# Antibody Fv design against a bacterial translation elongation factor-like protein

Target sequence: MGRVVAFFRIPVVAVIKVARGARLKTGDAIRIKGHTTDLKLTVSSLQVNHQSVPEAGPRDEVGLKVPSRARRGDRVYLPPA

Starting Fv, numbered sequentially along each chain: VH: EVQLVESGGGLIQPGGSLRLSCAASGLTISGEHMHWVRQAPGKGLEWVSVLDTKGKTYYADSVKGRFTISRNNSKNTLYLQMNSLRAEDTAIYYCARRSYTQLASWGQGTLVTVSS VL: DIQMTQSPSSVSASVGDRVTITCRASQGTDDELAWYQQKPGKAPQLLIYAATLLDSGVPPRFSGSGSGTDFTLTITSLQPEDFASYYCQQMLANSITTFGGGTKVEIK

In silico complex, binder last:
């Protein structure tokens, strides 16, 4: 559903590029997984263009709070319903 | 849409005091890290101060002890109280909002001239 | 104690030229570096964040690269509206912020 393109250590925020055909909403359960990363979280807030939004669409670059560091290239998944 | 509008600049003599205001719309100031950045005529950008969401403040060494950043949440307005002004404080003063680790929203600036 | 060394301080260039601006931080940061554009008489505007990500509405002729201590802003085909000053910026954990000295891009 997407990939991490940046991480900011101060606010503990990952920036995710949303995949084509994918959407991300506040309240979604997601998993961020890579070589050194395995994070499960509920999306509490999303920022697009530095402003809070309830939903991010395909190809948006979206900021979201994460519990710990994520790395560029980490993959973002929706768990099964 | 985020808008930041500075006011309160003007001409003042050395040793004087001035209070700048930054009125915000499209965001709630108390939920943001808010900054002042200044620029002397023909010079580069110089960070001045930040007020965080918990009310903590930090200042550049050049203004520490003379300037005070604050906010009024009911007016959604950020302030910079400038005391003991010096000629080197002459600058355009911008307010700005932090997004992640950068300043994504800026006001238009207000000019402060400190001259005899 | 972060110092940001930006070079060159100015560059004279023609429309269509490739312009490269560098920024060196005295202390490493992963990719938490921003670039700003400031046109004469205007406030600065965010251009690039996270070293490489274009802010919304920024044309693709702008690009950023680098990590750690050395960062580069490139304009691949200079346009008339690109004559401006450019600043790099880094922020510490307590939000204390440092700007580079700036680069003025002027028409030749």
């Amino acid at each position: 559903m997407g990939r991490v393109v940046a991480f900011f250590r101060i606010p503990v925020v990952a920036v995710i590029k949303v995949a084509r055909g994918a959407r991300l909403k506040t309240g979604d359960a997601i998993r961020i997984k890579g070589h050194t990363t395995d994070l499960k979280l509920t999306v509490s807030s999303l920022q697009v263009n530095h402003q809070s939004v309830p939903e991010a669409g395909p190809r948006d670059e979206v900021g979201l709070k994460v519990p710990s560091r994520a790395r560029r290239g980490d993959r973002v998944y929706l768990p099964p319903a | 849409e985020v808008q930041l509008v500075e006011s309160g600049g003007g001409l003042i003599q050395p040793g004087g005091s001035l209070r700048l205001s930054c009125a915000a719309s499209g965001l709630t100031i108390s939920g943001e890290h808010m900054h002042w950045v200044r620029q002397a005529p023909g010079k580069g950008l110089e960070w001045v101060s930040v007020l965080d969401t918990k009310g903590k403040t930090y200042y550049a060494d050049s203004v520490k002890g003379r300037f005070t950043i604050s906010r009024n949440n009911s007016k959604n307005t950020l302030y910079l109280q400038m005391n003991s002004l010096r000629a080197e404080d002459t600058a355009i003063y911008y307010c700005a909002r932090r997004s992640y680790t950068q300043l994504a929203s800026w006001g238009q600036g207000t000019l402060v001239t400190v001259s005899s | 104690d972060i110092q940001m060394t930006q070079s060159p301080s100015s560059v004279s260039a023609s429309v269509g030229d490739r312009v490269t601006i560098t920024c060196r931080a005295s202390q490493g940061t992963d990719d938490e570096l921003a670039w700003y554009q400031q046109k004469p008489g205007k406030a600065p505007q965010l251009l690039i964040y996270a070293a490489t990500l274009l802010d919304s509405g920024v044309p693709p002729r702008f690009s950023g690269s680098g990590s750690g201590t050395d960062f580069t802003l490139t304009i691949t085909s200079l346009q008339p509206e690109d004559f401006a000053s450019y600043y790099c910026q880094q922020m510490l954990a307590n939000s204390i912020t440092t700007f580079g000295g700036g680069t003025k891009v002027e028409i030749k």

All structures and effects described here are computational predictions, untested by experiment.

## Step 1. Light-chain position 54

Light-chain Leu54→Ile was predicted to leave binding essentially unchanged. This CDR-L2 leucine only grazed target Glu61, and its isomer made no lasting contact, suggesting a peripheral position. The starting design remained the incumbent.

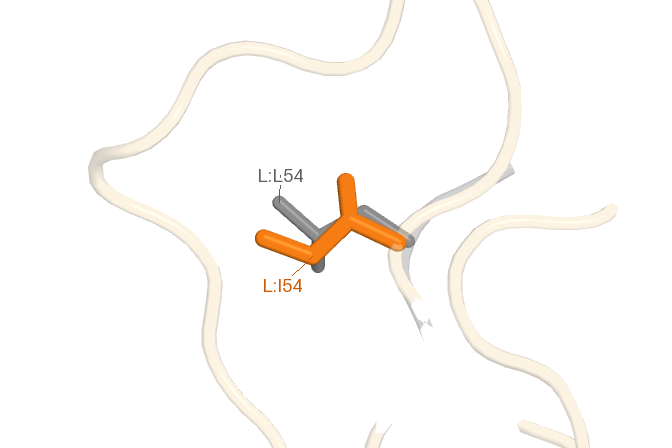
Light-chain Leu54→Ile, with old side chains gray, new ones orange and target residues blue throughout the close-ups, though none is near enough to appear here. The close-ups each come from a single predicted structure, whose polar contacts are dashed; the discussion ignores those that don't recur across predictions.

## Step 2. Light-chain position 52

Light-chain Thr52→Arg, in CDR-L2, was predicted to boost binding and was adopted. Threonine had hydrogen-bonded to target Arg72. Arginine instead placed a like charge nearby, and the backbone hydrogen bond from light-chain Ala50 to that residue also disappeared. These contacts did not explain the gain.

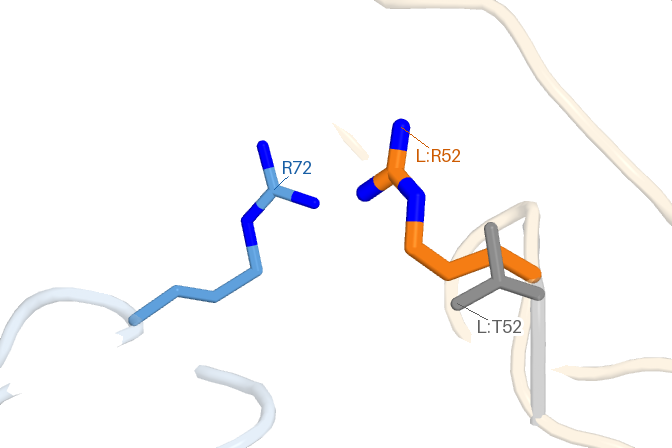
Light-chain Thr52→Arg beside target Arg72.

## Step 3. Light-chain positions 55, 92, 95 and 97

Together, light-chain Asp55→Gln, Leu92→Asp, Ser95→Leu and Thr97→Met boosted predicted binding, and all were carried forward. In CDR-L2, aspartate had hydrogen-bonded to target His50; the longer, neutral glutamine also reached target Asn49. In CDR-L3, positions 92 and 95 only brushed target Ile10, and 97 made no stable contact.

Elsewhere, heavy-chain Tyr100 gained a hydrogen bond to target Gln47, light-chain Met91 settled against target Ile10, and heavy-chain Val2 left target Gln51. No single mutation could be credited.

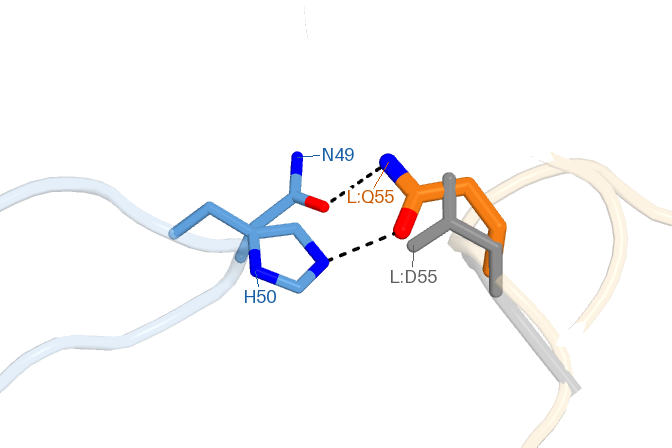
Light-chain Asp55→Gln with target Asn49 and His50.

## Step 4. Heavy-chain position 101

Heavy-chain Thr101→Val had little predicted effect on binding, so the incumbent stood. The CDR-H3 threonine lay against target Phe8 and Pro11, whereas the similarly shaped valine touched only Phe8. The hydroxyl appeared dispensable.

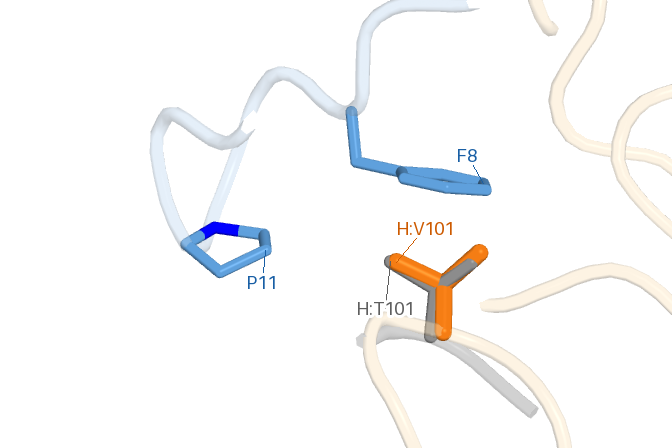
Heavy-chain Thr101→Val with target Phe8 and Pro11.

## Step 5. Heavy-chain position 104 and light-chain positions 49, 52 and 53

Heavy-chain Ala104→Gln with light-chain Tyr49→Phe, Arg52→Lys and Leu53→Met was predicted to diminish binding sharply and was discarded. Positions 104 and 49 still met target His50, and 52 still lay against target Arg72. Methionine extended position 53's contact from target Val5 to Val15 and Glu61.

However, heavy-chain Tyr100 lost its packing on target Gly63, and light-chain Gln55 its hydrogen bond to target Asn49. The substitutions may have disturbed neighboring contacts, but their individual effects were unresolved.

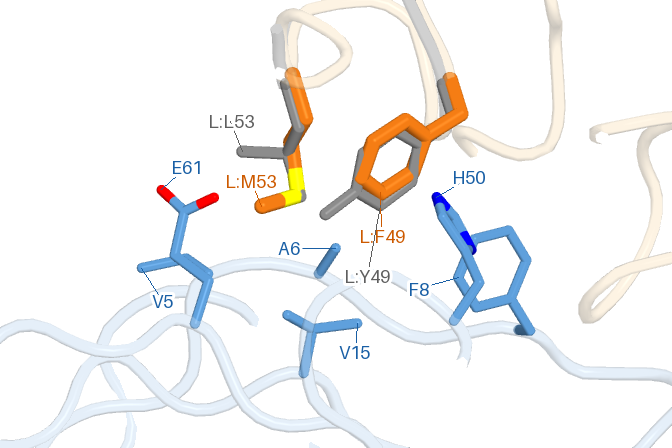
Light-chain Leu53→Met and Tyr49→Phe near target Val5, Phe8, Val15, His50 and Glu61.

## Step 6. Light-chain position 50

Predicted binding fell steeply with light-chain Ala50→Trp, which was rejected. The CDR-L2 alanine had rested against target Phe8, and the variant could not be placed reliably. There was probably no room for an indole ring.

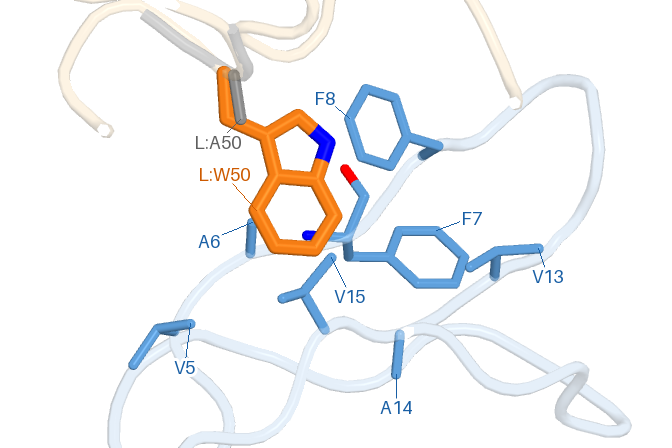
Light-chain Ala50→Trp overlaid on the earlier pose, near target Val5 to Phe8 and Val13 to Val15.

## Step 7. Heavy-chain position 100 and light-chain positions 28, 56 and 92

Combining heavy-chain Tyr100→Gln with light-chain Gly28→Ala, Ser56→Gly and Asp92→Thr greatly diminished predicted binding, leaving the incumbent in place. No dependable pose emerged. The CDR-H3 tyrosine had packed against target Phe8, Val13, Gln47, His50 and Gly63 and hydrogen-bonded to Gln47. The light-chain residues had merely skimmed target Arg9, Asn49 and Ile10, respectively. Losing the ring was a plausible cause, though not an isolated one.

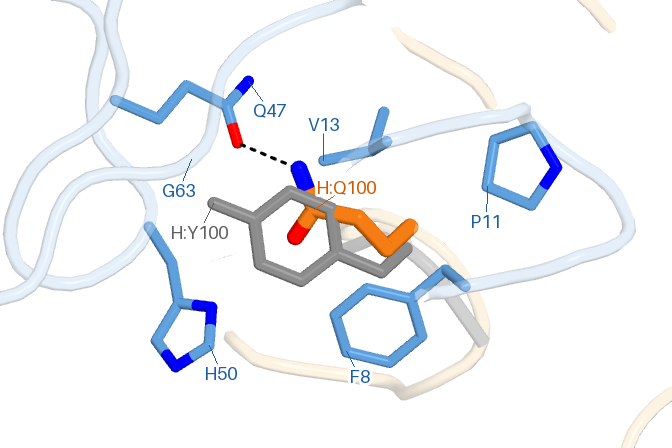
Heavy-chain Tyr100→Gln with target Phe8, Pro11, Val13, Gln47, His50 and Gly63.

## Step 8. Heavy-chain position 101

Heavy-chain Thr101→Asn was predicted to diminish binding and was not kept. Asparagine retained target Phe8 and lost Pro11, but so had the tolerated valine. The difference may lie in a polar amide suiting this nonpolar surface less than a compact, β-branched side chain.

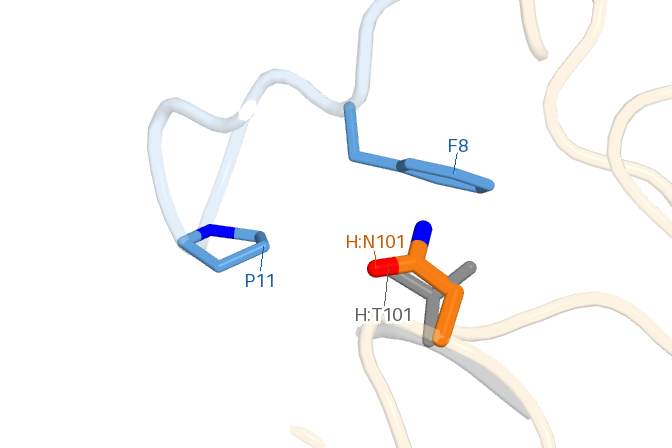
Heavy-chain Thr101→Asn with target Phe8 and Pro11.

## Step 9. Heavy-chain position 100

On its own, heavy-chain Tyr100→Leu diminished predicted binding, so tyrosine stayed. Leucine held target Phe8 and Val13 and added Pro11, but gave up Gln47, His50 and Gly63. Hydrophobicity alone seemed insufficient without the reach of the phenol ring.

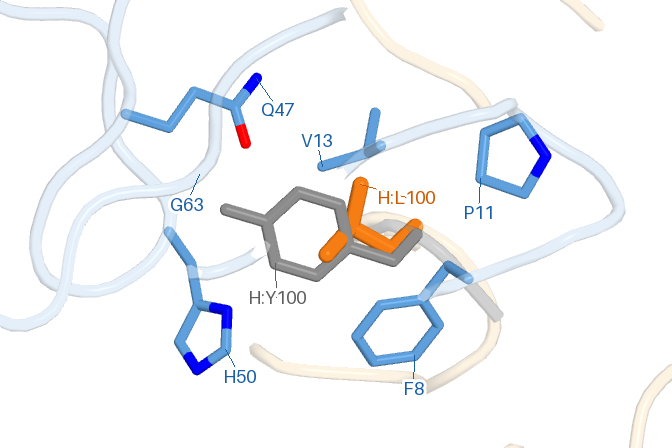
Heavy-chain Tyr100→Leu with target Phe8, Pro11, Val13, Gln47, His50 and Gly63.

## Step 10. Light-chain position 53

Light-chain Leu53→Phe was predicted to diminish binding severely and was dropped. Leucine had packed against target Val5, whereas the variant's placement was uncertain. A rigid ring may fit poorly against this target strand.

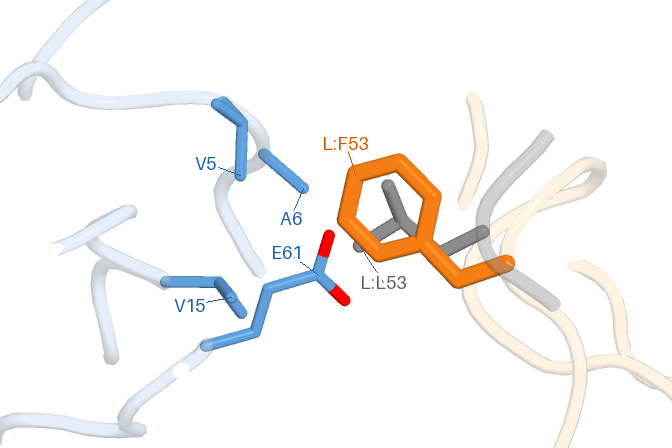
Light-chain Leu53→Phe near target Val5, Ala6, Val15 and Glu61.

## Step 11. Heavy-chain position 101

With heavy-chain Thr101→Phe, predicted binding dropped markedly, and threonine was retained. No reliable complex was obtained. Given the valine and asparagine results, the space beside target Phe8 and Pro11 appeared to favor small, β-branched residues.

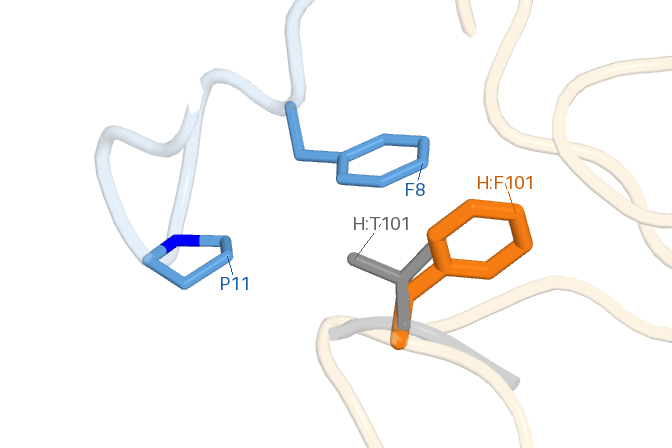
Heavy-chain Thr101→Phe with target Phe8 and Pro11.

## Step 12. Heavy-chain position 102

Heavy-chain Gln102→Leu, in CDR-H3, was predicted to boost binding and gave a new incumbent. Both residues packed against target Phe8, but a nonpolar side chain probably complemented the ring better. The gain came despite heavy-chain Tyr100 losing its hydrogen bond to target Gln47.

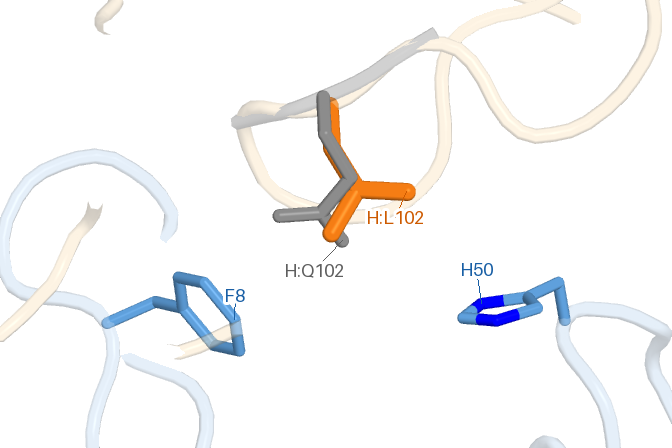
Heavy-chain Gln102→Leu with target Phe8 and His50.

## Step 13. Light-chain position 49

The framework mutation light-chain Tyr49→His strongly diminished predicted binding and was set aside. Like tyrosine, histidine packed against target His50 and hydrogen-bonded to target Glu61. Yet the pose shifted: heavy-chain Arg97 no longer packed on His50, and light-chain Gln55 lost its bond to target Asn49. The shorter side chain may have kept its partners at its neighbors' expense.

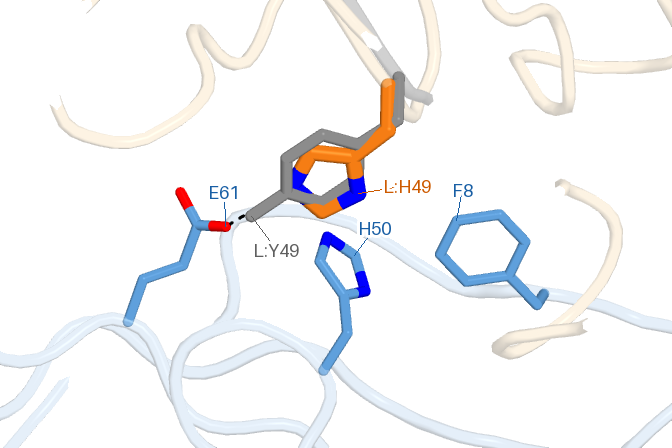
Light-chain Tyr49→His with target Phe8, His50 and Glu61.

## Step 14. Light-chain positions 29, 49, 52 and 53

Light-chain Thr29→Ile, Tyr49→Lys, Arg52→Thr and Leu53→Met were together predicted to diminish binding substantially, and the set was rejected. The model found no trustworthy pose. Position 29 had only grazed target Arg9, but the others had engaged target His50, Glu61, Arg72 and Val5. Replacing light-chain Tyr49 and undoing step 2 were both plausible contributors.

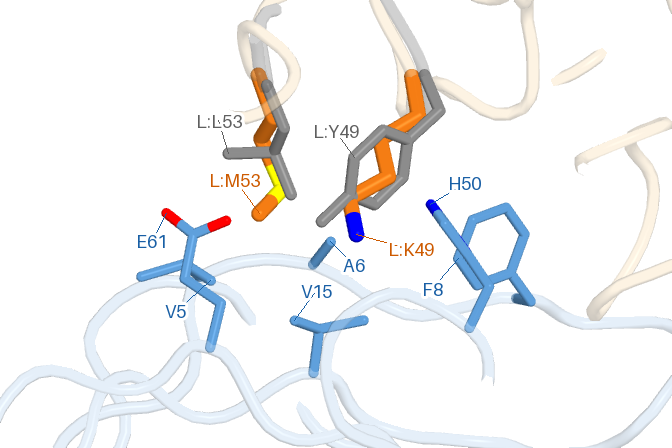
Light-chain Leu53→Met and Tyr49→Lys overlaid on the earlier pose, near target Val5, Phe8, Val15, His50 and Glu61.

## Step 15. Heavy-chain position 52 and light-chain positions 29, 31 and 93

Heavy-chain Asp52→Thr with light-chain Thr29→Ile, Asp31→Glu and Ala93→Lys boosted predicted binding, and all were retained. The longer CDR-L1 glutamate preserved aspartate's salt bridge to target Arg72. Light-chain positions 29 and 93 still only brushed target Arg9 and Ile10, and heavy-chain position 52 remained without steady contact. Light-chain Arg52 gained a hydrogen bond to the backbone of target Val5, which may have helped, but no mutation's contribution was isolated.

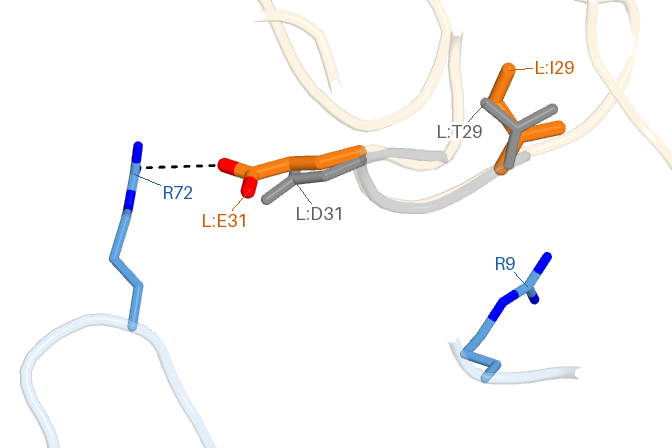
Light-chain Asp31→Glu and Thr29→Ile with target Arg9 and Arg72.

## Final design and target preferences

The best design combined steps 2, 3, 12 and 15. Its interface was modelled with confidence, and it was predicted to bind far better than the starting Fv.

Final sequence: VH: EVQLVESGGGLIQPGGSLRLSCAASGLTISGEHMHWVRQAPGKGLEWVSVLTTKGKTYYADSVKGRFTISRNNSKNTLYLQMNSLRAEDTAIYYCARRSYTLLASWGQGTLVTVSS VL: DIQMTQSPSSVSASVGDRVTITCRASQGIDEELAWYQQKPGKAPQLLIYAARLLQSGVPPRFSGSGSGTDFTLTITSLQPEDFASYYCQQMDKNLIMTFGGGTKVEIK

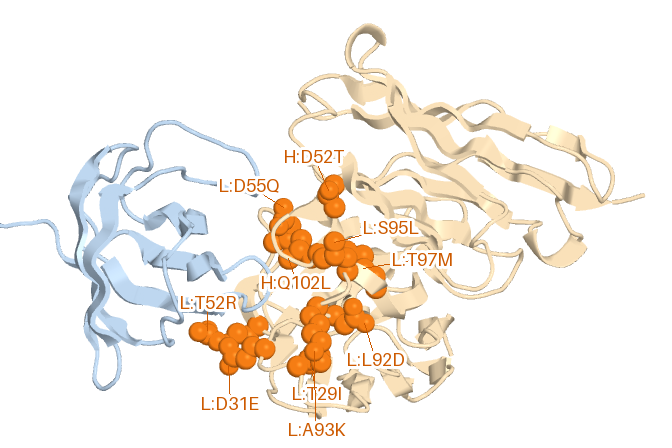
The final complex, with the target pale blue, the binder pale orange and side chains differing from the start as orange spheres.

The predictions favored close, largely nonpolar packing around target Phe8: tyrosine at heavy-chain 100, threonine or valine at 101, leucine at 102 and alanine at light-chain 50. Around target His50, they favored keeping light-chain Tyr49, with hydrogen bonds from heavy-chain Arg97 and Ser99 and light-chain Gln55. Acidic light-chain residues 30 to 32 paired with target Arg9, Arg69 and Arg72. Beside target Val5, light-chain Leu53 and Arg52 were preferred, the latter despite the nearby positive charge.

The predictions disfavored large rings at light-chain 50 or 53 and heavy-chain 101, asparagine at heavy-chain 101, and smaller replacements for heavy-chain Tyr100 or light-chain Tyr49.